# Shaping a nanobody against an acyl carrier protein

The target was an acyl carrier protein from Campylobacterota.

Target sequence: MTEEQIMEKLTEILVDEFEVEPEEVTPDANFFTDLDLDSLDAIDLIVGMDKALKISLKAEDAQKIRTAGEFVQLIMSRI

Starting nanobody, numbered sequentially along the chain: QVQLVESGGGLVQAGDSLRLSCAASGRDPGHQLDGWFRQALGKEREFVAVIGLDDGSTYYTDSVKGRFTISRDNAKNTVYLQMNSLKPEDTAVYYCARLDYVPLRGSGHGRRERYWGQGTQVTVSS

Computed backbone of the complex, before any changes:
Amino acid sequence: MTEEQIMEKLTEILVDEFEVEPEEVTPDANFFTDLDLDSLDAIDLIVGMDKALKISLKAEDAQKIRTAGEFVQLIMSRI
Amino acid sequence: QVQLVESGGGLVQAGDSLRLSCAASGRDPGHQLDGWFRQALGKEREFVAVIGLDDGSTYYTDSVKGRFTISRDNAKNTVYLQMNSLKPEDTAVYYCARLDYVPLRGSGHGRRERYWGQGTQVTVSS
Repeated sequence: MTEEQIMEKLTEILVDEFEVEPEEVTPDANFFTDLDLDSLDAIDLIVGMDKALKISLKAEDAQKIRTAGEFVQLIMSRI
Repeated sequence: QVQLVESGGGLVQAGDSLRLSCAASGRDPGHQLDGWFRQALGKEREFVAVIGLDDGSTYYTDSVKGRFTISRDNAKNTVYLQMNSLKPEDTAVYYCARLDYVPLRGSGHGRRERYWGQGTQVTVSS
């Protein structure tokens, strides 16, 4: 999958499941301060992306991630 | 509305086991995820384990892998955390959490409802 395809999938999940508007999802968008997620939401997002992409993400790998762009790069490193 | 009630905490010695329970009661509009978090004195609340409703998938933080097991009894609407080989660094208040997702009719969006328990103390002495 390409970086663009991964960003599109992340946007789809955020919009469909997390009450986020598509235009809010930019590479610099911060999950916690811009998109209003909490720590439980972050884990749920990780689980949802792992199920969608089957890439075995770990919670501790994601603990430093704050933005959508950072999450996409983490996913790229695990494909 | 859902209420979460934790039990099973206590004071134990290093190497002991404990089993935490989190019973959910009340009306359940849509259930997606159950989990355990913990907060040691002076630290931020950290993720411990989660279990997904749909497929039973589990995720653990590295420091508890091989020692802790999350499970769910759907008939009892209860989530468990089996904690084996306890260490002093496992000392914390343990919180259960539950995420419900209620799809809005006729759309791909929904309302996320987050529930947290009151916490149960686990103390592991060396």

All structures and binding effects described here were computed, and none has been checked by experiment.

## The binder's CDR loops and target D41 and D44

The first candidate combined Y59F in CDR2 with L99F in CDR3 and ranked lower than its parent, the starting design. Binder Y59 had rested against target V47 and hydrogen-bonded to target D50, while binder L99 lay against target L40 and D44. The changes removed a hydroxyl and added bulk, but the complex could not be modeled reliably, leaving their separate effects unknown.

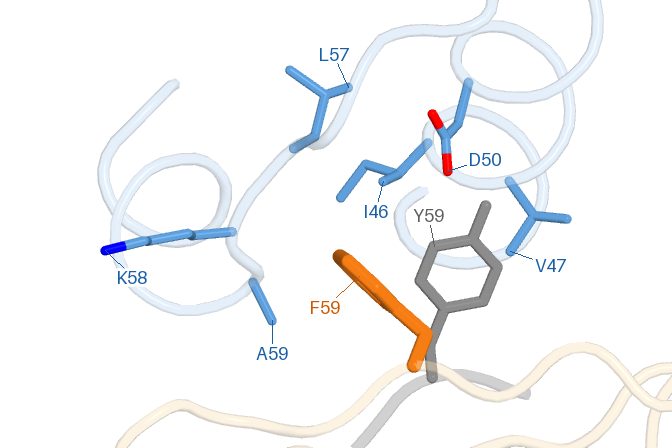
Y59F is shown near target V47 and D50, with the old side chain gray, the new one orange and target residues blue. Each close-up shows one of several predicted models, with close polar atoms joined by dashes; some don't hold up in repeat predictions, and the text doesn't count them.

D54E, G108Y and R114L together were predicted to diminish binding. In the parent, binder D54 formed a salt bridge with target K51, and binder R114 formed one with target D41. Leucine cannot pair with a carboxylate, which may have mattered, although no dependable binding arrangement emerged.

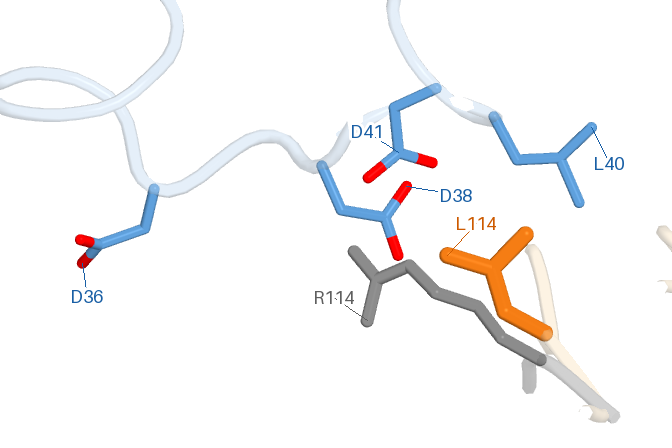
R114L is shown with target D38, L40 and D41.

With L33F in CDR1 and R112L in CDR3, the nanobody was predicted to bind more weakly. Binder L33 had touched target D44. Binder R112 had formed salt bridges to target D41 and D44, hydrogen-bonded to the backbone of target E17 and leaned against target F18. A leucine side chain offers none of those polar interactions, and the candidate's placement was uncertain.

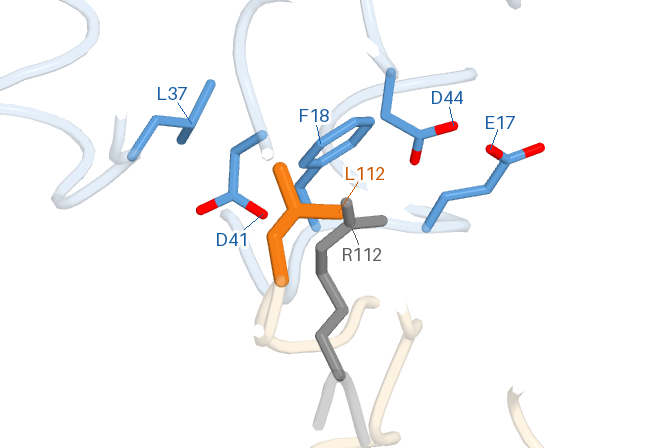
R112L, laid onto the parent's pose, is shown with target E17, F18, D41 and D44.

G110A with R114N left predicted binding essentially unchanged. Binder position 110 only grazed target E19 with either residue. Binder N114 replaced the salt bridge with hydrogen bonds to target D38 and D41, suggesting that a neutral amide could serve here in place of a positive charge. The parent was retained.

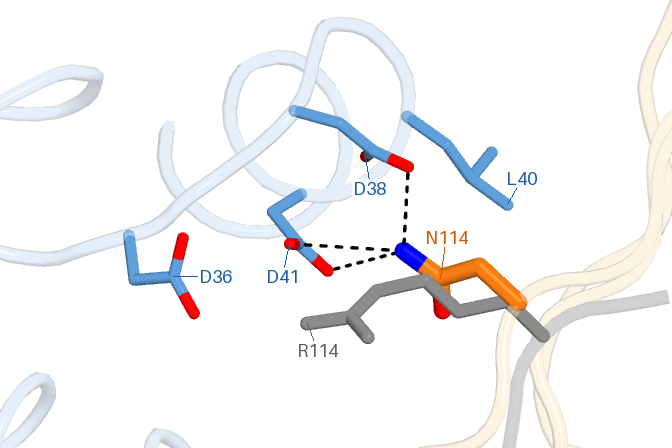
R114N is shown with target D38, L40 and D41.

G52Y and R114K were predicted to boost binding greatly. In CDR2, binder G52 had made no lasting contact, whereas Y52 lay against target V47 and hydrogen-bonded to target D44. Binder K114 preserved the salt bridge to target D41. Elsewhere, binder W116 gained a hydrogen bond to target D38 and binder D62 paired with target K58, while binder Y59 lost its hydrogen bond and L99 drew away. The new tyrosine was a plausible source of the gain, though it was not tested alone. Both changes were carried forward in the new parent.

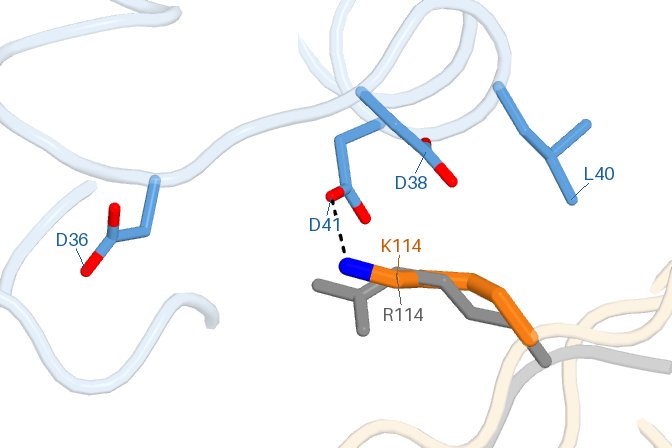
R114K is shown with target D38, L40 and D41.

## CDR3 and the target's acidic surface

A candidate carrying S57G, L99E and K114G ranked far lower than this parent. Binder S57 had only brushed target K51, so its replacement removed little direct contact. Binder E99, however, brought a negative charge close to target D38, D41 and D44, while both G114 and R112 of the binder lacked the parent's salt bridges to target D41. Repulsion combined with lost charge pairing was a likely explanation.

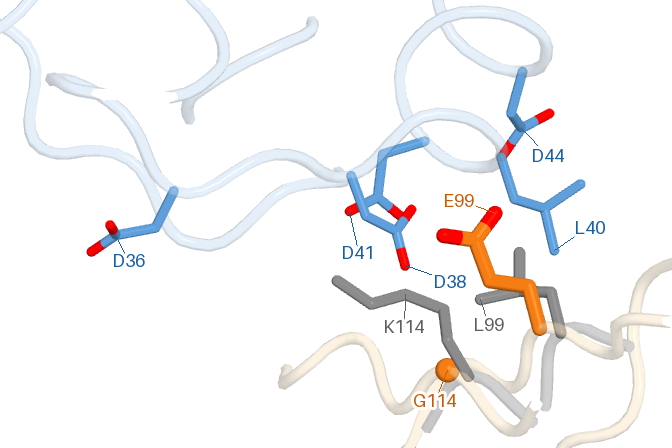
L99E and K114G are shown with target D38, L40, D41 and D44.

Much weaker binding was predicted for Y59T with R112G. Threonine shortened the binder side chain that had reached target V47, and glycine removed the one that had bridged target D41 and D44. Either loss could have contributed, as the model gave no trustworthy placement.

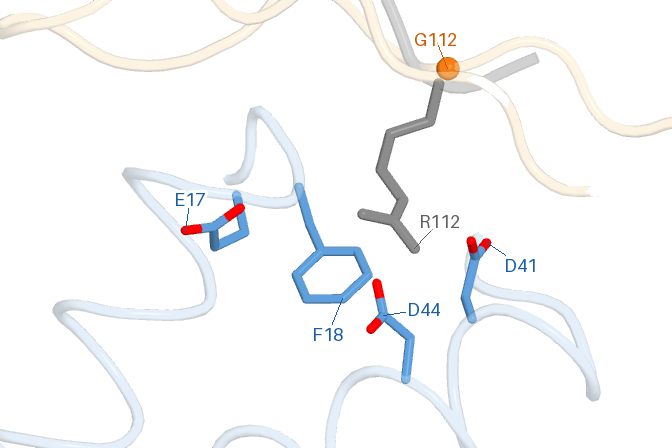
R112G is shown with target E17, F18, D41 and D44.

L33N paired with R112W was also predicted to diminish binding sharply. Binder N33 hydrogen-bonded to target D44 but gave up the leucine's contact with target L40. Binder W112 lay against target E17 without the arginine's salt bridges or backbone hydrogen bond, and binder W116 lost its bond to target D38. An aromatic ring appeared to be a poor substitute for a positive charge among these carboxylates.

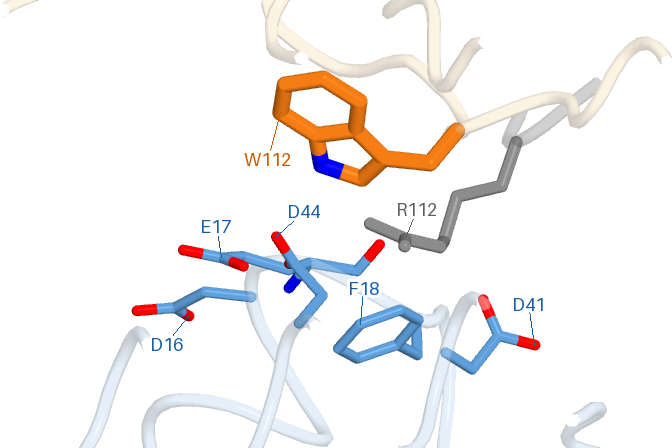
R112W is shown with target E17, F18, D41 and D44.

The neighboring changes G110D, R111S and R112E ranked far lower as a group. They removed two positive charges and added two negative ones in a binder segment facing target E17, E19, D41 and D44. Electrostatic repulsion was a reasonable inference, although the modeled complex was too uncertain to show it.

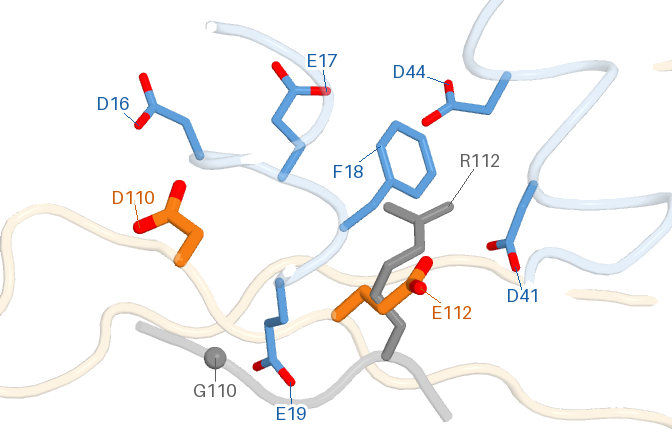
R112E and G110D are shown with target E17, E19, D41 and D44.

## CDR2 and the rim near target E19

D54S with G110L made no appreciable difference to predicted binding, and neither was kept. In this parent, binder D54 had no persistent target contact, and serine added none. Binder L110 merely skimmed target E19, as glycine had. Both positions apparently lay too far toward the edge for these changes to matter.

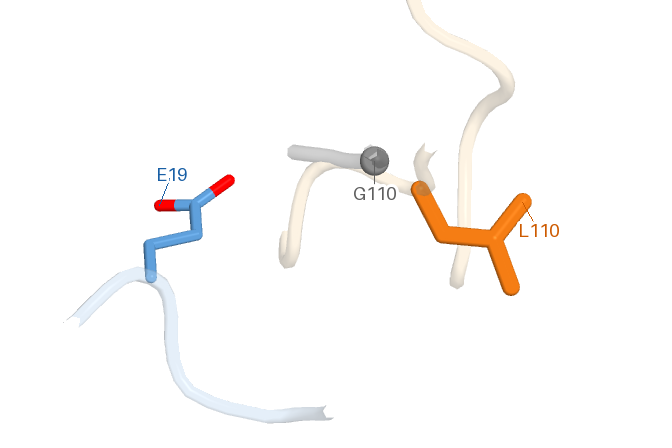
G110L is shown beside target E19.

The candidate with S57D, L104Y and R111Y was predicted to bind much more weakly. The contacts at these binder positions did not explain the result: 57 still brushed target K51, 104 remained clear of the target, and 111 still grazed target E19. Elsewhere, binder L33 lost contact with target L40 and D44, and binder R112 lost its hydrogen bond to target E17. The effect may have been indirect, through loop shape or a more negative overall charge.

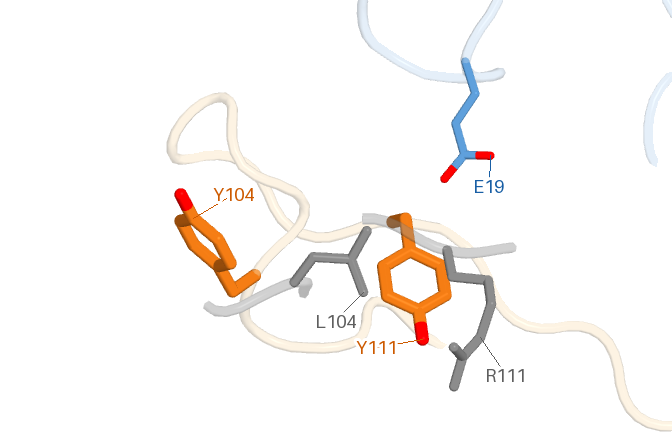
R111Y and L104Y are shown with target E19.

Combining L33F with Y52K gave a candidate that ranked far lower. Binder F33 touched target L40 and D44, just as leucine had. Binder K52 still reached target V47, but it lost the hydrogen bond to target D44 and placed a positive charge near target K51. This suggested that a positive charge could be unwelcome locally, even on an acidic target.

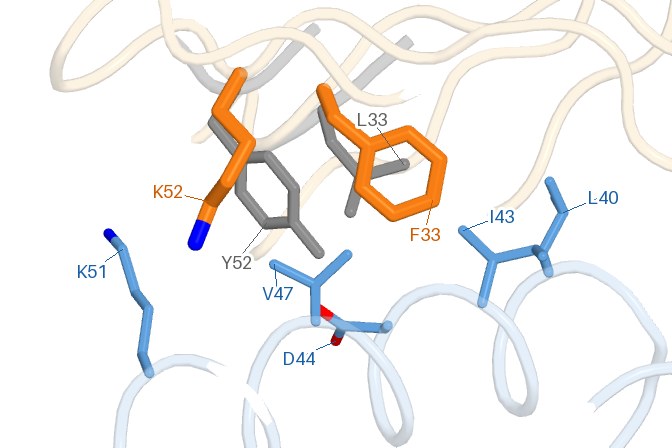
Y52K and L33F are shown with target L40, D44, V47 and K51.

## Binder positions 111 to 114 and CDR1

R112I together with K114M was predicted to diminish binding severely. Both binder positions had formed salt bridges with target D41, and both now held nonpolar side chains. No convincing complex was obtained, consistent with a need for polar partners at this patch.

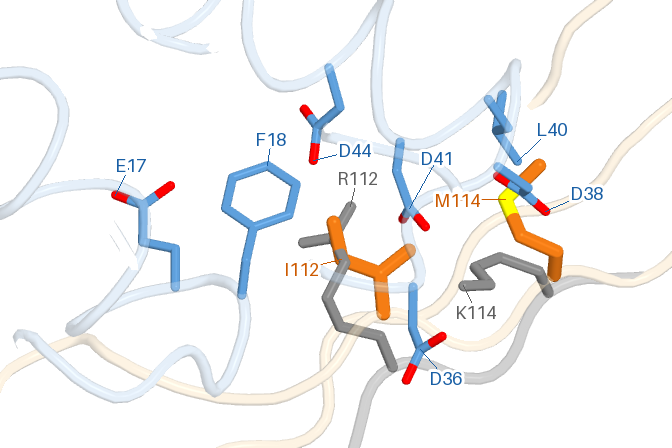
R112I and K114M, laid onto the parent's pose, are shown with target D38, D41 and D44.

For R111H with R112N, the prediction was again much weaker binding. Binder H111 gained a hydrogen bond to target E19, and binder N112 touched target F18 and hydrogen-bonded to target D41. However, the arginine's salt bridges and its bond to the target E17 backbone were gone, as was the bond from binder W116 to target D38. The short, neutral amide apparently could not cover the same span.

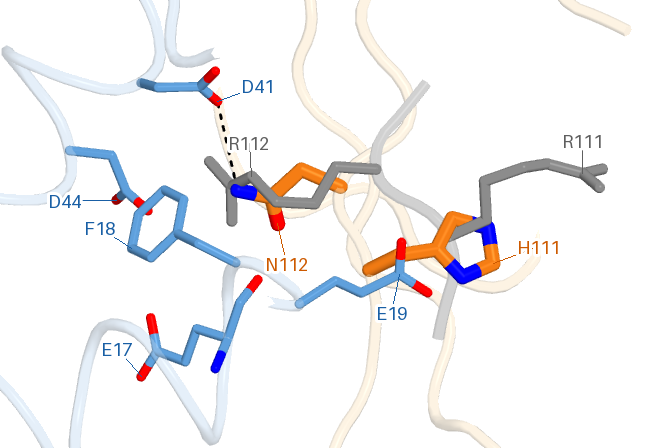
R112N and R111H are shown with target E17, F18, E19, D41 and D44.

With P29L, L33I and K114N, the nanobody was predicted to bind more tightly. Binder position 29 stayed clear of the target, and binder I33 kept contact with target D44 while losing target L40. Binder N114 exchanged a salt bridge for hydrogen bonds to target D38 and D41, and binder W116 settled against target D38. The gain could not be assigned to any one change, and all three entered the new parent.

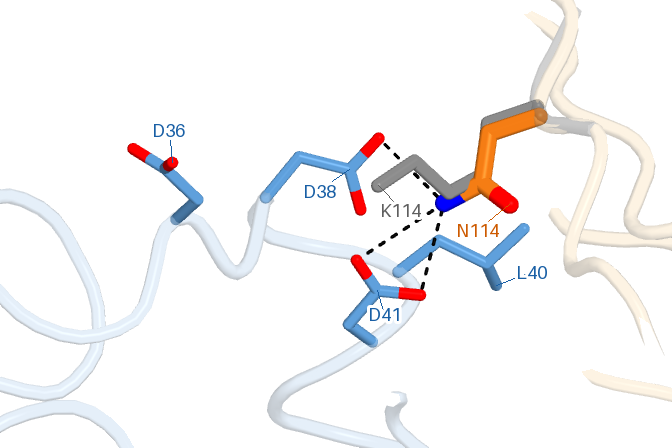
K114N is shown with target D38, L40 and D41.

G106A, R111K and N114K ranked about level with that parent and were not adopted. Binder position 106 remained out of contact, and 111 stayed at the fringe of target E19. Binder K114 restored the salt bridge to target D41 in place of the amide's hydrogen bonds. Lysine and asparagine thus seemed comparable here, hinting that the preceding gain owed something to the CDR1 changes.

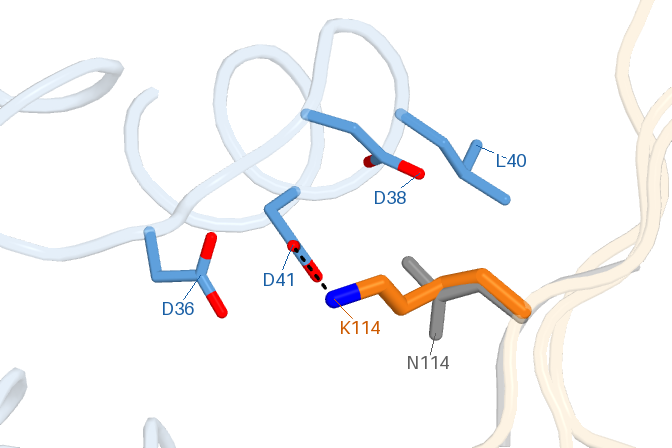
N114K is shown with target D38, L40 and D41.

## Around target I43, D44 and V47

V50Q with R112K was predicted to diminish binding greatly, and the complex could not be placed with confidence. Glutamine introduced a polar group where binder V50 had met the hydrophobic target I43. Lysine kept the charge at binder position 112 but lacked arginine's broad guanidinium group, which can donate hydrogen bonds in several directions. Either change could have been responsible.

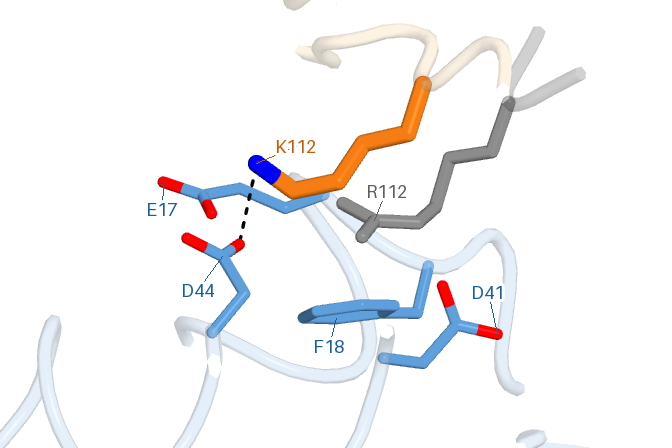
R112K is shown with target E17, F18, D41 and D44.

I33L with Y52F ranked far lower than the parent. Binder L33 regained contact with target L40, and binder F52 still lay against target V47, but the hydrogen bond from position 52 to target D44 disappeared. Because leucine at 33 had been compatible with the large earlier gain, the missing tyrosine hydroxyl was the likelier cause.

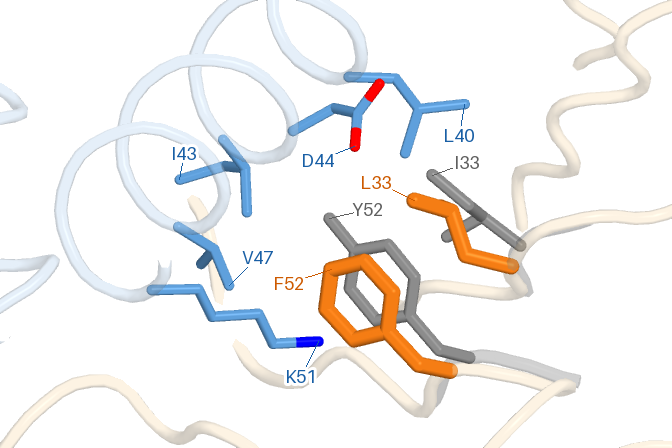
Y52F and I33L are shown with target L40, D44 and V47.

## The interface as a whole

The best design carried P29L, L33I, G52Y and R114N relative to the start. It ranked far higher than the starting nanobody, and its interface was modeled with moderate confidence.

Final sequence: QVQLVESGGGLVQAGDSLRLSCAASGRDLGHQIDGWFRQALGKEREFVAVIYLDDGSTYYTDSVKGRFTISRDNAKNTVYLQMNSLKPEDTAVYYCARLDYVPLRGSGHGRRENYWGQGTQVTVSS

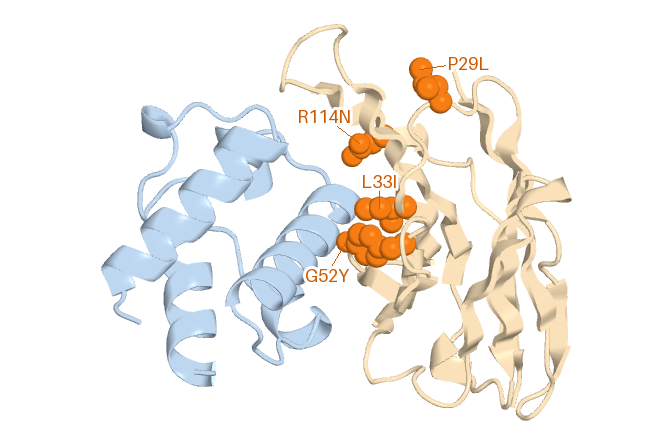
The final complex is shown with the target pale blue, the binder pale orange and the side chains that differ from the start as orange spheres.

The predictions favored a binder that supplied positive charges and hydrogen bond donors to the target's acidic patch. Arginine at binder position 112 linked target D41, D44 and the E17 backbone, and every candidate that replaced it ranked lower, although each also carried other changes. Tyrosine suited binder position 52, with its ring against target V47 and its hydroxyl at target D44. Binder position 114 accepted asparagine, lysine or arginine as a partner for target D41.

Around these residues, binder F37, F47, V50, Y59 and W116 covered the hydrophobic strip of target L40, I43 and V47, while isoleucine or leucine fitted binder position 33 beside target D44. Salt bridges at the rim joined binder E44, D55 and D62 to target R66, K51 and K58, respectively. The predictions favored preserving this arrangement and avoiding acidic residues at binder positions 99 and 112, nonpolar residues or glycine at 112 and 114, and replacements at 52 that gave up the hydrogen bond to target D44.